# Designing a nanobody against a Paraburkholderia DUF3892 protein

The target, a DUF3892 domain-containing protein from Paraburkholderia: MEDRWADYLIYEARFDATQTRIIRLRLAIDNGIAVDESGEYLRQDVVSAIKSGSTFATVFQDPGTGDWTFGHQVFLAAVNGVEYVKIGESASEKDDLGDTPSF

The starting binder, a nanobody (VHH): QVQLQESGGGLVQAGGSLRVSCAASGRPIRHLAMAWFRQAPGKEREFLAAMNILGVTEYGDSVRGRFTISRDYAKNSVDLQLDGLRPEDTAVYYCAARVSFSYDVSPEEFAYWGQGTQVTVSS

Structure prediction before any mutation:
């Protein structure tokens, strides 16, 4: 519970063909001992969870060591009245999870 | 690692209501996808309701609009409110949980199960 990066961790993302909208996200959980992969979730379910107060962060797994490192906190931002999933202060009209790997 | 304990079953008249509860230990329910199933004698286990770790719910067709799944973080429990009960709702009601989520609600997708609580609906 303490020192967790977020309630839920995003380690991979699937975007649509134009790379502007998240379709699905792979989530993991920090259970206090290890990071456990939880499966694939629809964008709409993640957005609803953020609005309900759950926190999300991107994370990266070193393929050689298996170690996890913190990426960025995830939030919802409006750009021209449309809500997007973002990790930074981008004015782009798209979801943006930075360098999060695809699947 | 995850233990599930159902409670709240019993005998109820047709048209009545009952609330069954599933207390989880070993892990916070925030980290678990939870589901309710039931099984009547001679029938296969039937999916009733599920809630994933993000709070998204799914209901079986036979109970949609009558049963309501909810969770209580303070009690670390998942409840199923049973309204408009009928004699054909008589069954053993089972709580189930999984760590690894999918939108598939088949019983084989769940790793942890309670022992069940009997619900009996008289005419």
């Amino acid at each position: 519970m303490e020192d967790r990066w977020a309630d839920y961790l995003i380690y991979e993302a699937r975007f649509d063909a134009t790379q502007t909208r998240i379709i699905r996200l792979r989530l993991a959980i920090d259970n206090g001992i290890a990071v456990d992969e939880s499966g694939e979730y629809l964008r709409q379910d993640v957005v609803s969870a953020i609005k309900s107060g759950s926190t999300f962060a991107t994370v990266f797994q070193d393929p050689g060591t298996g170690d996890w490192t913190f990426g960025h906190q995830v939030f919802l931002a409006a750009v021209n009245g449309v809500e997007y999933v973002k990790i930074g202060e981008s004015a782009s009209e798209k979801d943006d999870l930075g360098d999060t790997p695809s699947f | 690692q995850v233990q599930l304990q159902e409670s709240g079953g019993g005998l109820v008249q047709a048209g009545g209501s009952l609330r069954v509860s599933c207390a989880a230990s070993g892990r916070p329910i925030r980290h678990l996808a939870m589901a309710w199933f039931r099984q009547a004698p001679g029938k296969e286990r039937e999916f009733l309701a599920a809630m994933n770790i993000l709070g998204v719910t799914e209901y079986g067709d036979s109970v949609r609009g009558r049963f309501t799944i909810s969770r209580d973080y303070a009690k670390n429990s998942v409840d199923l409110q049973l309204d408009g009960l009928r004699p054909e709702d008589t069954a053993v009601y089972y709580c189930a949980a999984r760590v690894s989520f999918s939108y598939d609600v088949s019983p084989e997708e769940f790793a942890y199960w309670g022992q069940g609580t009997q619900v009996t609906v008289s005419s």

Residues are numbered sequentially along each chain, without an antibody numbering scheme. The target site combines strand residues, including Y8, L27, I29, D36, S38 to L42 and F56, with helix residues D45, V46 and A49 and loop residue N31.

All three binding loops of the nanobody reach it. In CDR1, R27 forms a salt bridge with target D36, and H31 rests against target I29 and N31. In CDR2, N52, I53, L54 and V56 cover the area around target Y8, Y41 and D45. In CDR3, F101 and Y103 lie along the target strand from S38 to L42.

Each candidate modifies the best design so far, called the reference. All structures and effects on binding are computed predictions, and none has been tested by experiment.

## 1. S100T

The CDR3 replacement S100T ranks better and becomes the reference. Serine only grazes target S38, while threonine grazes both S38 and G39. Its branched side chain may steady the loop, but such light contacts do not explain the gain.

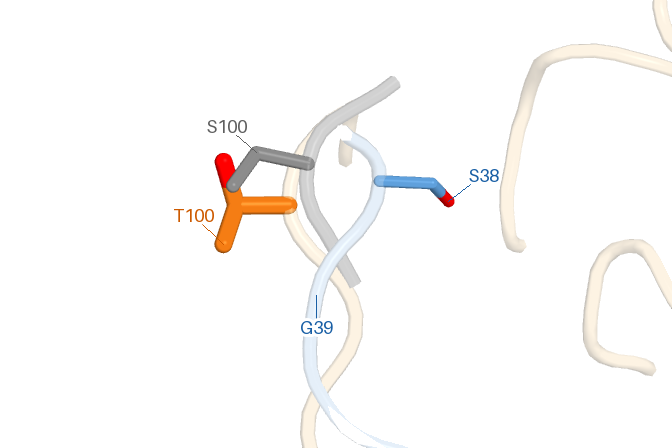
S100T is shown with the old side chain in gray, the new one in orange, and target S38 and G39 in blue. Here and below, any dashes link polar atoms that lie close in one sampled model; only those that persist from model to model count as bonds in the text.

## 2. L54F

With L54F in CDR2, the candidate ranks far worse. Leucine sits in a largely hydrophobic pocket formed by target Y8, L27, Y41, D45, V46, A49 and F56. With phenylalanine, the binder cannot be placed reliably. Both side chains are nonpolar, so the likely problem is fitting a larger, rigid ring.

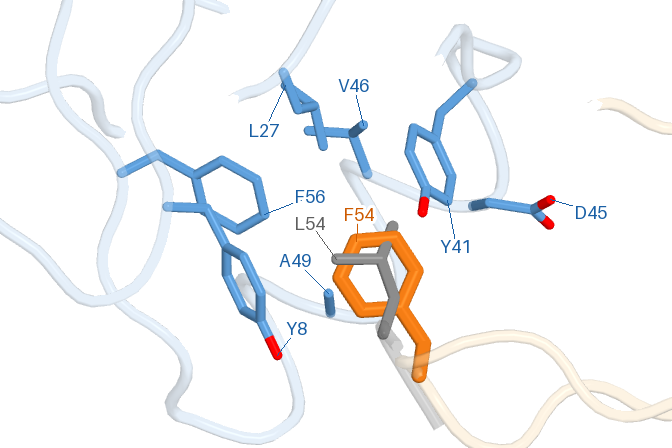
L54F is shown among target Y8, L27, Y41, V46 and F56.

## 3. V56H/Y103F

V56H/Y103F ranks far worse. In the reference, binder V56 leans on target D45, while binder Y103 lies against target Y41 and L42 and hydrogen-bonds to D45 and the L42 backbone. The candidate has no dependable pose. Losing the tyrosine hydroxyl is a plausible cause, although the bulkier histidine may contribute.

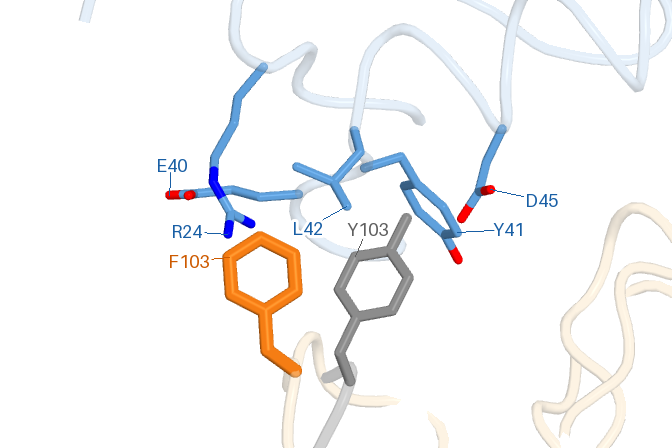
Y103F, overlaid on the earlier pose, appears beside target Y41, L42 and D45.

## 4. V56T/Y103R

The pair V56T/Y103R ranks far worse than the reference. Threonine adds a hydrogen bond to target D45, but arginine gives up the tyrosine's interactions and brings positive charge near target R24. Elsewhere, binder R30 gains contacts with target D7 and Y8, and binder I53 leaves target I29. The lost tyrosine probably outweighs the additions.

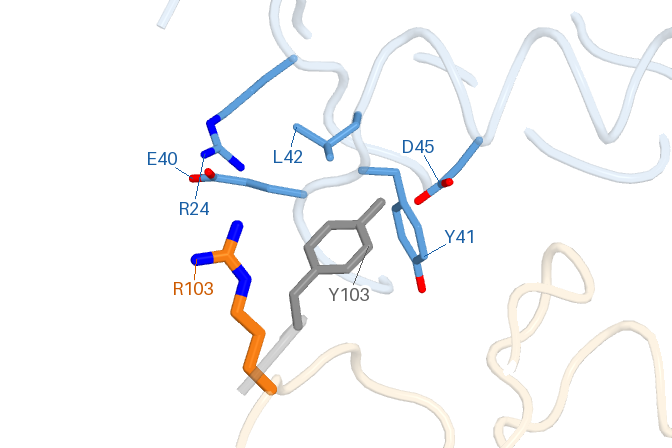
Y103R is drawn with target R24, Y41, L42 and D45.

## 5. I53F

On its own, I53F in CDR2 ranks worse. The backbone hydrogen bond to target Y8 survives, as does contact with target I29, but the ring meets target S38 instead of packing against Y8 and Y41. Isoleucine seems better shaped for the surface those tyrosines present.

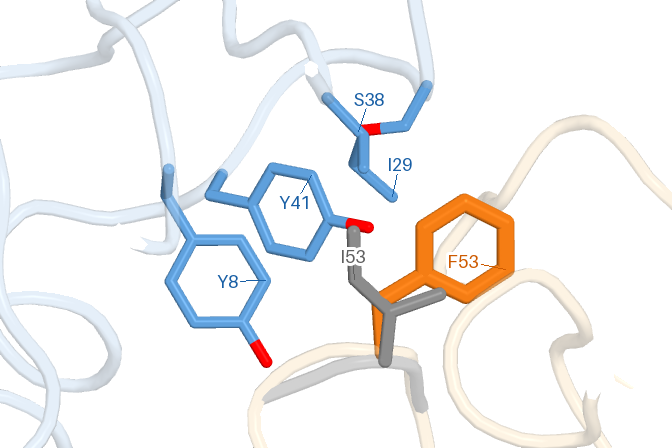
I53F appears with target Y8, I29, S38 and Y41.

## 6. F101V/Y103L

Changing CDR3 by F101V/Y103L gives a worse ranking. Valine preserves the backbone hydrogen bond with target S38 and the contact with Y41. Leucine finds no lasting partner, and binder I53 loses target I29. This points toward position 103, where leucine offers neither a ring nor a hydroxyl.

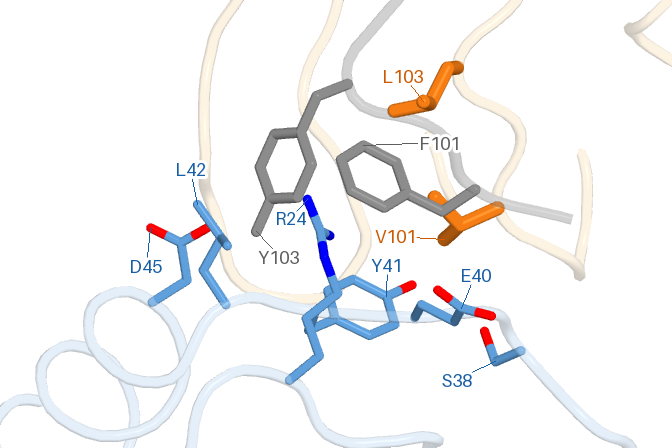
F101V/Y103L is shown along target S38, Y41, L42 and D45.

## 7. H31V

The CDR1 replacement H31V ranks worse. Both histidine and valine rest on target I29, so the contacts leave the decline unexplained.

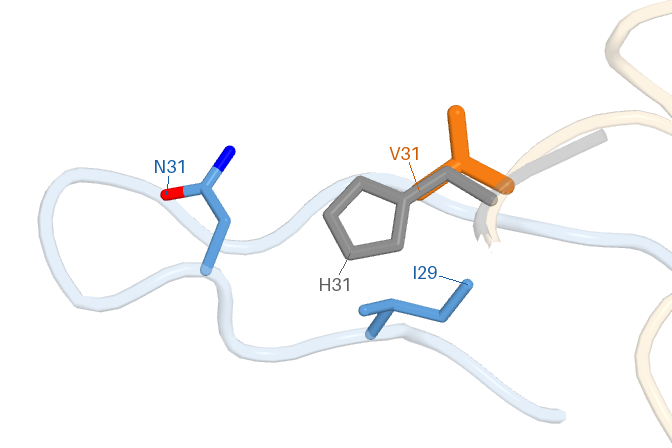
H31V is drawn beside target I29 and N31.

## 8. V99L/F101G

V99L/F101G ranks better, and both replacements join S100T in the reference. Binder position 99 still only brushes target S38. Glycine gives up the ring's contact with target Y41 but keeps the backbone hydrogen bond with S38, which requires no side chain. Its flexibility may help the two backbones pair, although neither replacement can be credited alone.

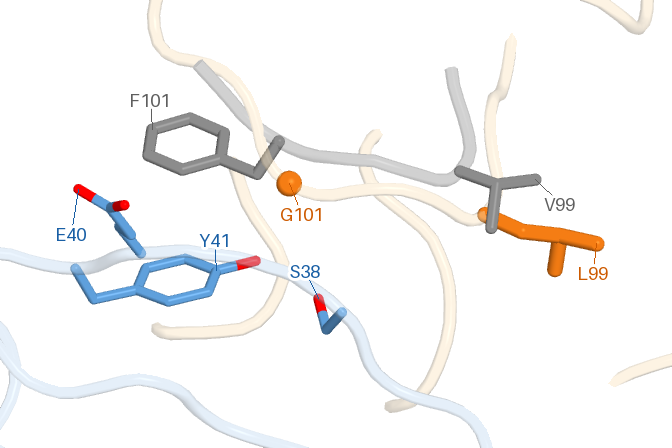
V99L/F101G appears beside target S38, E40 and Y41.

## 9. R30H/V56E

Against the new reference, R30H/V56E ranks far worse. Binder R30 lies near target R4, so histidine could ease a repulsion, yet no trustworthy pose emerges. Glutamate at binder position 56 would put negative charge beside target D45, making it a reasonable suspect.

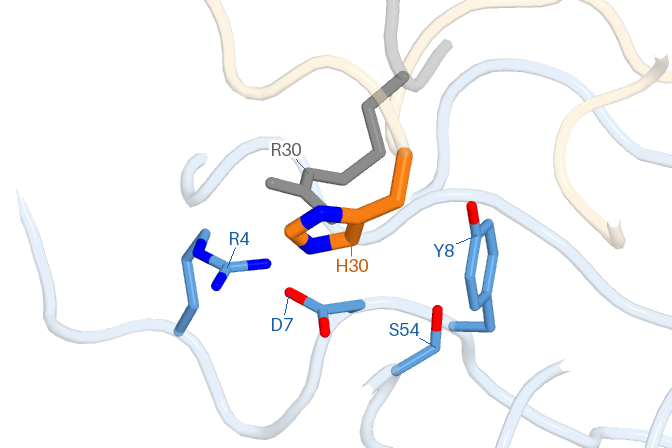
R30H is shown with target R4, D7 and Y8.

## 10. L54K/V56K

The candidate carrying L54K/V56K ranks far worse, and its placement is uncertain. Lysine at binder position 56 could in principle pair with target D45. At position 54, however, it would bring a charge into the nonpolar pocket that leucine fills, probably at a high cost.

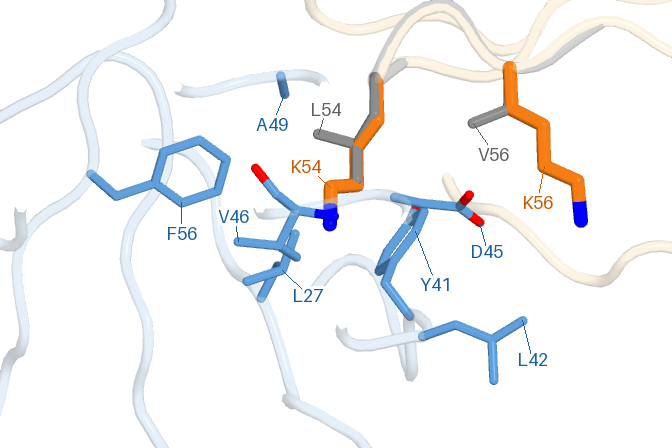
L54K/V56K, superimposed on the earlier pose, is drawn with target L27, Y41, D45 and F56.

## 11. H31Y/G101S

Together, H31Y/G101S rank worse. Tyrosine keeps target I29, trades N31 for Y8 and hydrogen-bonds to the D7 backbone. Serine retains the bond with target S38, touches G39 and Y41 and bonds to the E40 backbone. Binder I53 loses target I29, while binder R30 moves away from target R4. These mostly favorable-looking changes do not account for the result: added contacts need not improve a design.

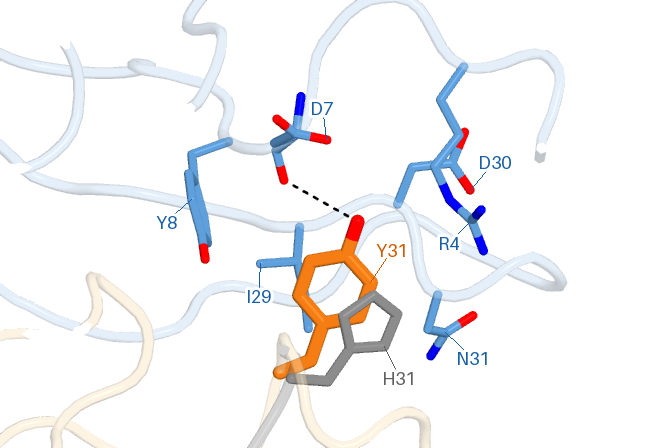
H31Y appears among target D7, Y8, I29 and N31.

## 12. G101P

G101P ranks far worse. Proline touches target S38 and Y41, but the backbone hydrogen bond with S38 disappears. Proline has no amide hydrogen to donate and restricts the backbone, either of which could explain the loss. Binder R30 no longer approaches target R4, but this does not compensate.

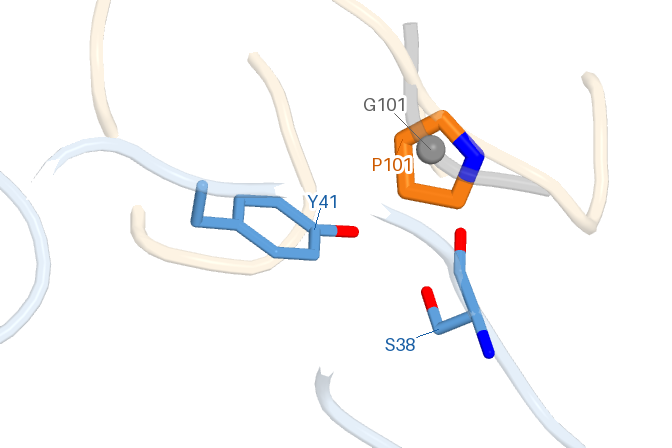
G101P is shown next to target S38 and Y41.

## 13. L54F/G101Q

A far worse ranking follows L54F/G101Q. Neither the pocket contacts nor the bond with target S38 can be confirmed, because the pose is unreliable. L54F behaves similarly alone, so little can be learned about glutamine.

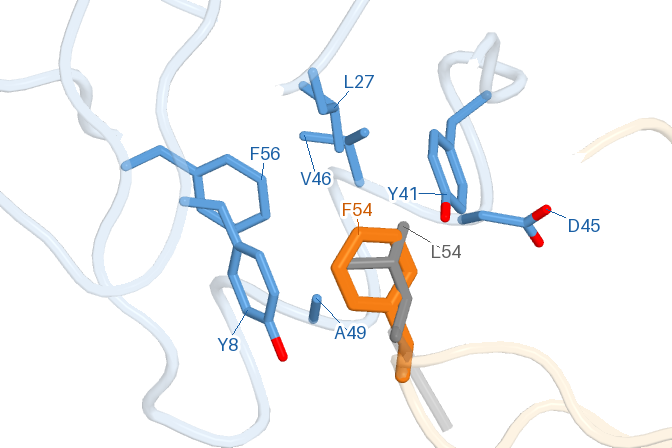
L54F is drawn with target Y8, L27, Y41, A49 and F56.

## 14. Y103R

As a single replacement, Y103R ranks far worse. Arginine forms a salt bridge with target D45 but loses the packing against Y41 and L42 and the hydrogen bond to the L42 backbone. Complementary charge appears to be a poor substitute for tyrosine's ring and hydroxyl.

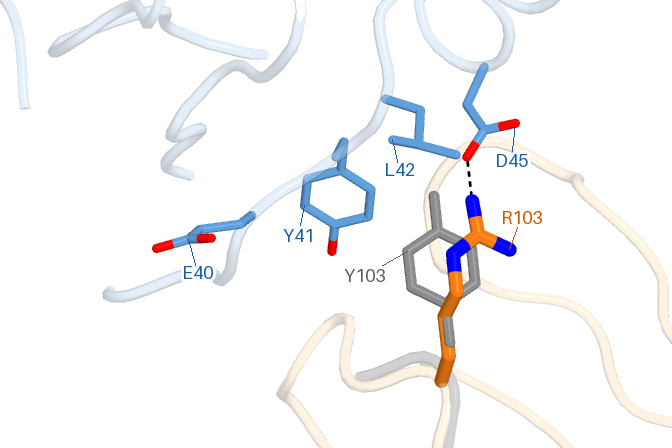
Y103R appears beside target E40, Y41, L42 and D45.

## 15. R27N/L54F

R27N/L54F ranks far worse and yields no credible pose. Neutral asparagine cannot reproduce arginine's salt bridge with target D36. However, phenylalanine in the leucine pocket could explain the whole decline, so the value of that bridge remains unknown.

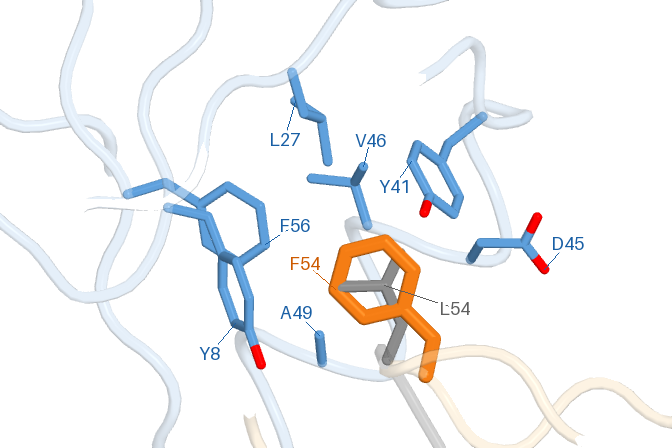
L54F is shown with target Y8, Y41, D45, V46 and F56.

## 16. G101Y

With G101Y, the design ranks worse. Tyrosine keeps the backbone bond with target S38, adds another with E40 and lies against Y41. These contacts do not explain the decline, though the loop may be more relaxed with glycine.

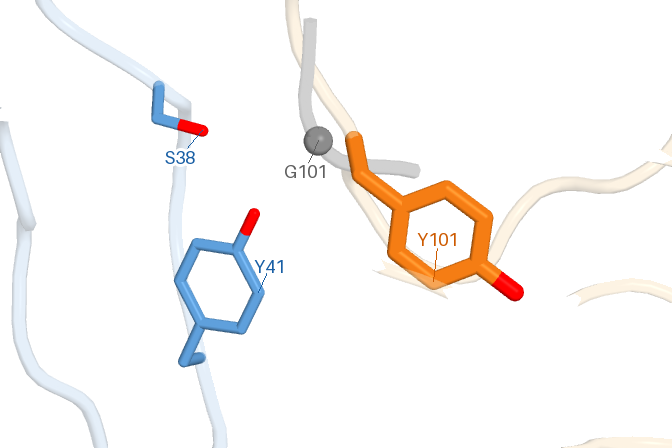
G101Y is drawn beside target S38 and Y41.

## 17. V56A/T100K

The combination V56A/T100K ranks better and is carried forward as the reference. Alanine rests against target D45 as valine does, and lysine, like threonine, only skims target S38. A smaller residue may relieve crowding, or positive charge may suit the acidic target surface. The unchanged contacts cannot distinguish these possibilities.

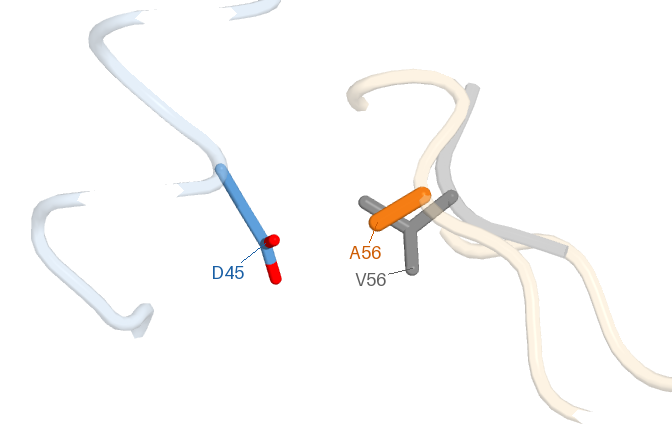
V56A appears next to target D45.

## 18. R30I/A56H

R30I/A56H ranks far worse than this reference. Isoleucine removes the like charge near target R4 and lightly touches Y8. Histidine adds a hydrogen bond to target D45, and binder K100 gains one to the target E37 backbone. The contacts offer no clear cause, though both candidates with histidine at position 56 fare poorly, each alongside another replacement.

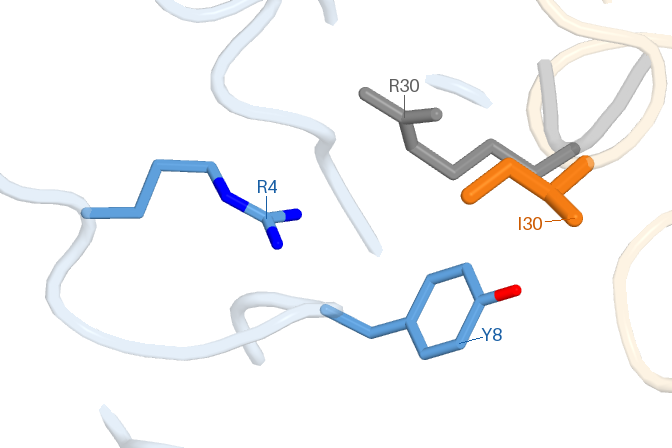
R30I is shown with target R4 and Y8.

## 19. G101L

The replacement G101L ranks far worse. Glycine pairs with the backbone of target S38, whereas the leucine candidate has no well-defined placement. Size alone is an unlikely explanation, since the larger phenylalanine and tyrosine both preserve that bond.

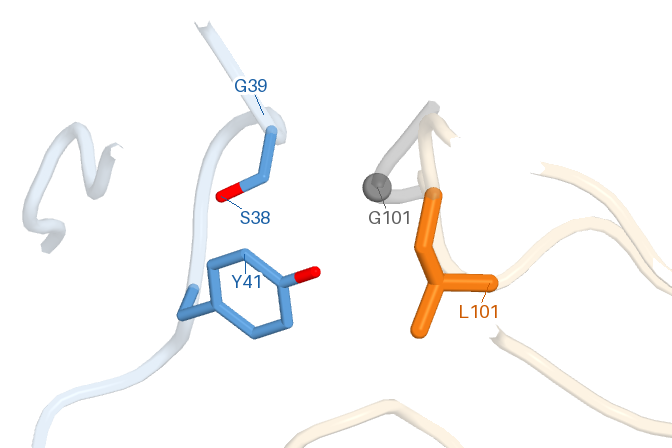
G101L is drawn with target S38, G39 and Y41.

## The final design

The best design overall is candidate 17: QVQLQESGGGLVQAGGSLRVSCAASGRPIRHLAMAWFRQAPGKEREFLAAMNILGATEYGDSVRGRFTISRDYAKNSVDLQLDGLRPEDTAVYYCAARLKGSYDVSPEEFAYWGQGTQVTVSS

It carries V56A/V99L/S100K/F101G relative to the starting nanobody, ranks far better than that design, and has a confidently predicted interface.

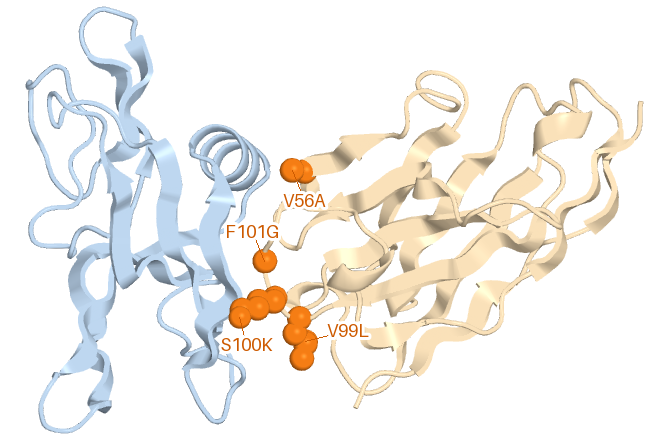
The final complex shows the target in pale blue and the binder in pale orange, with side chains that differ from the start as orange spheres.

## What this target wants from a binder

The predictions favor an interface carried by binder positions 54, 101 and 103. Leucine at 54 suits the hydrophobic pocket, and every candidate with phenylalanine or lysine there ranks far worse. Tyrosine at 103 combines packing against target Y41 and L42 with hydrogen bonds to D45 and the L42 backbone. Position 101 pairs its backbone with target S38, and glycine is favored over tyrosine and especially over proline or leucine.

Around this core, the models prefer binder I53 to phenylalanine and H31 to valine. The best design also keeps the salt bridge from binder R27 to target D36. A small residue at binder position 56, leucine at 99 and lysine at 100 appear suitable, while histidine or a charged residue at 56 looks risky, although these preferences all rest on paired replacements. Above all, the predictions favor preserving pocket fit and backbone pairing over simply adding contacts.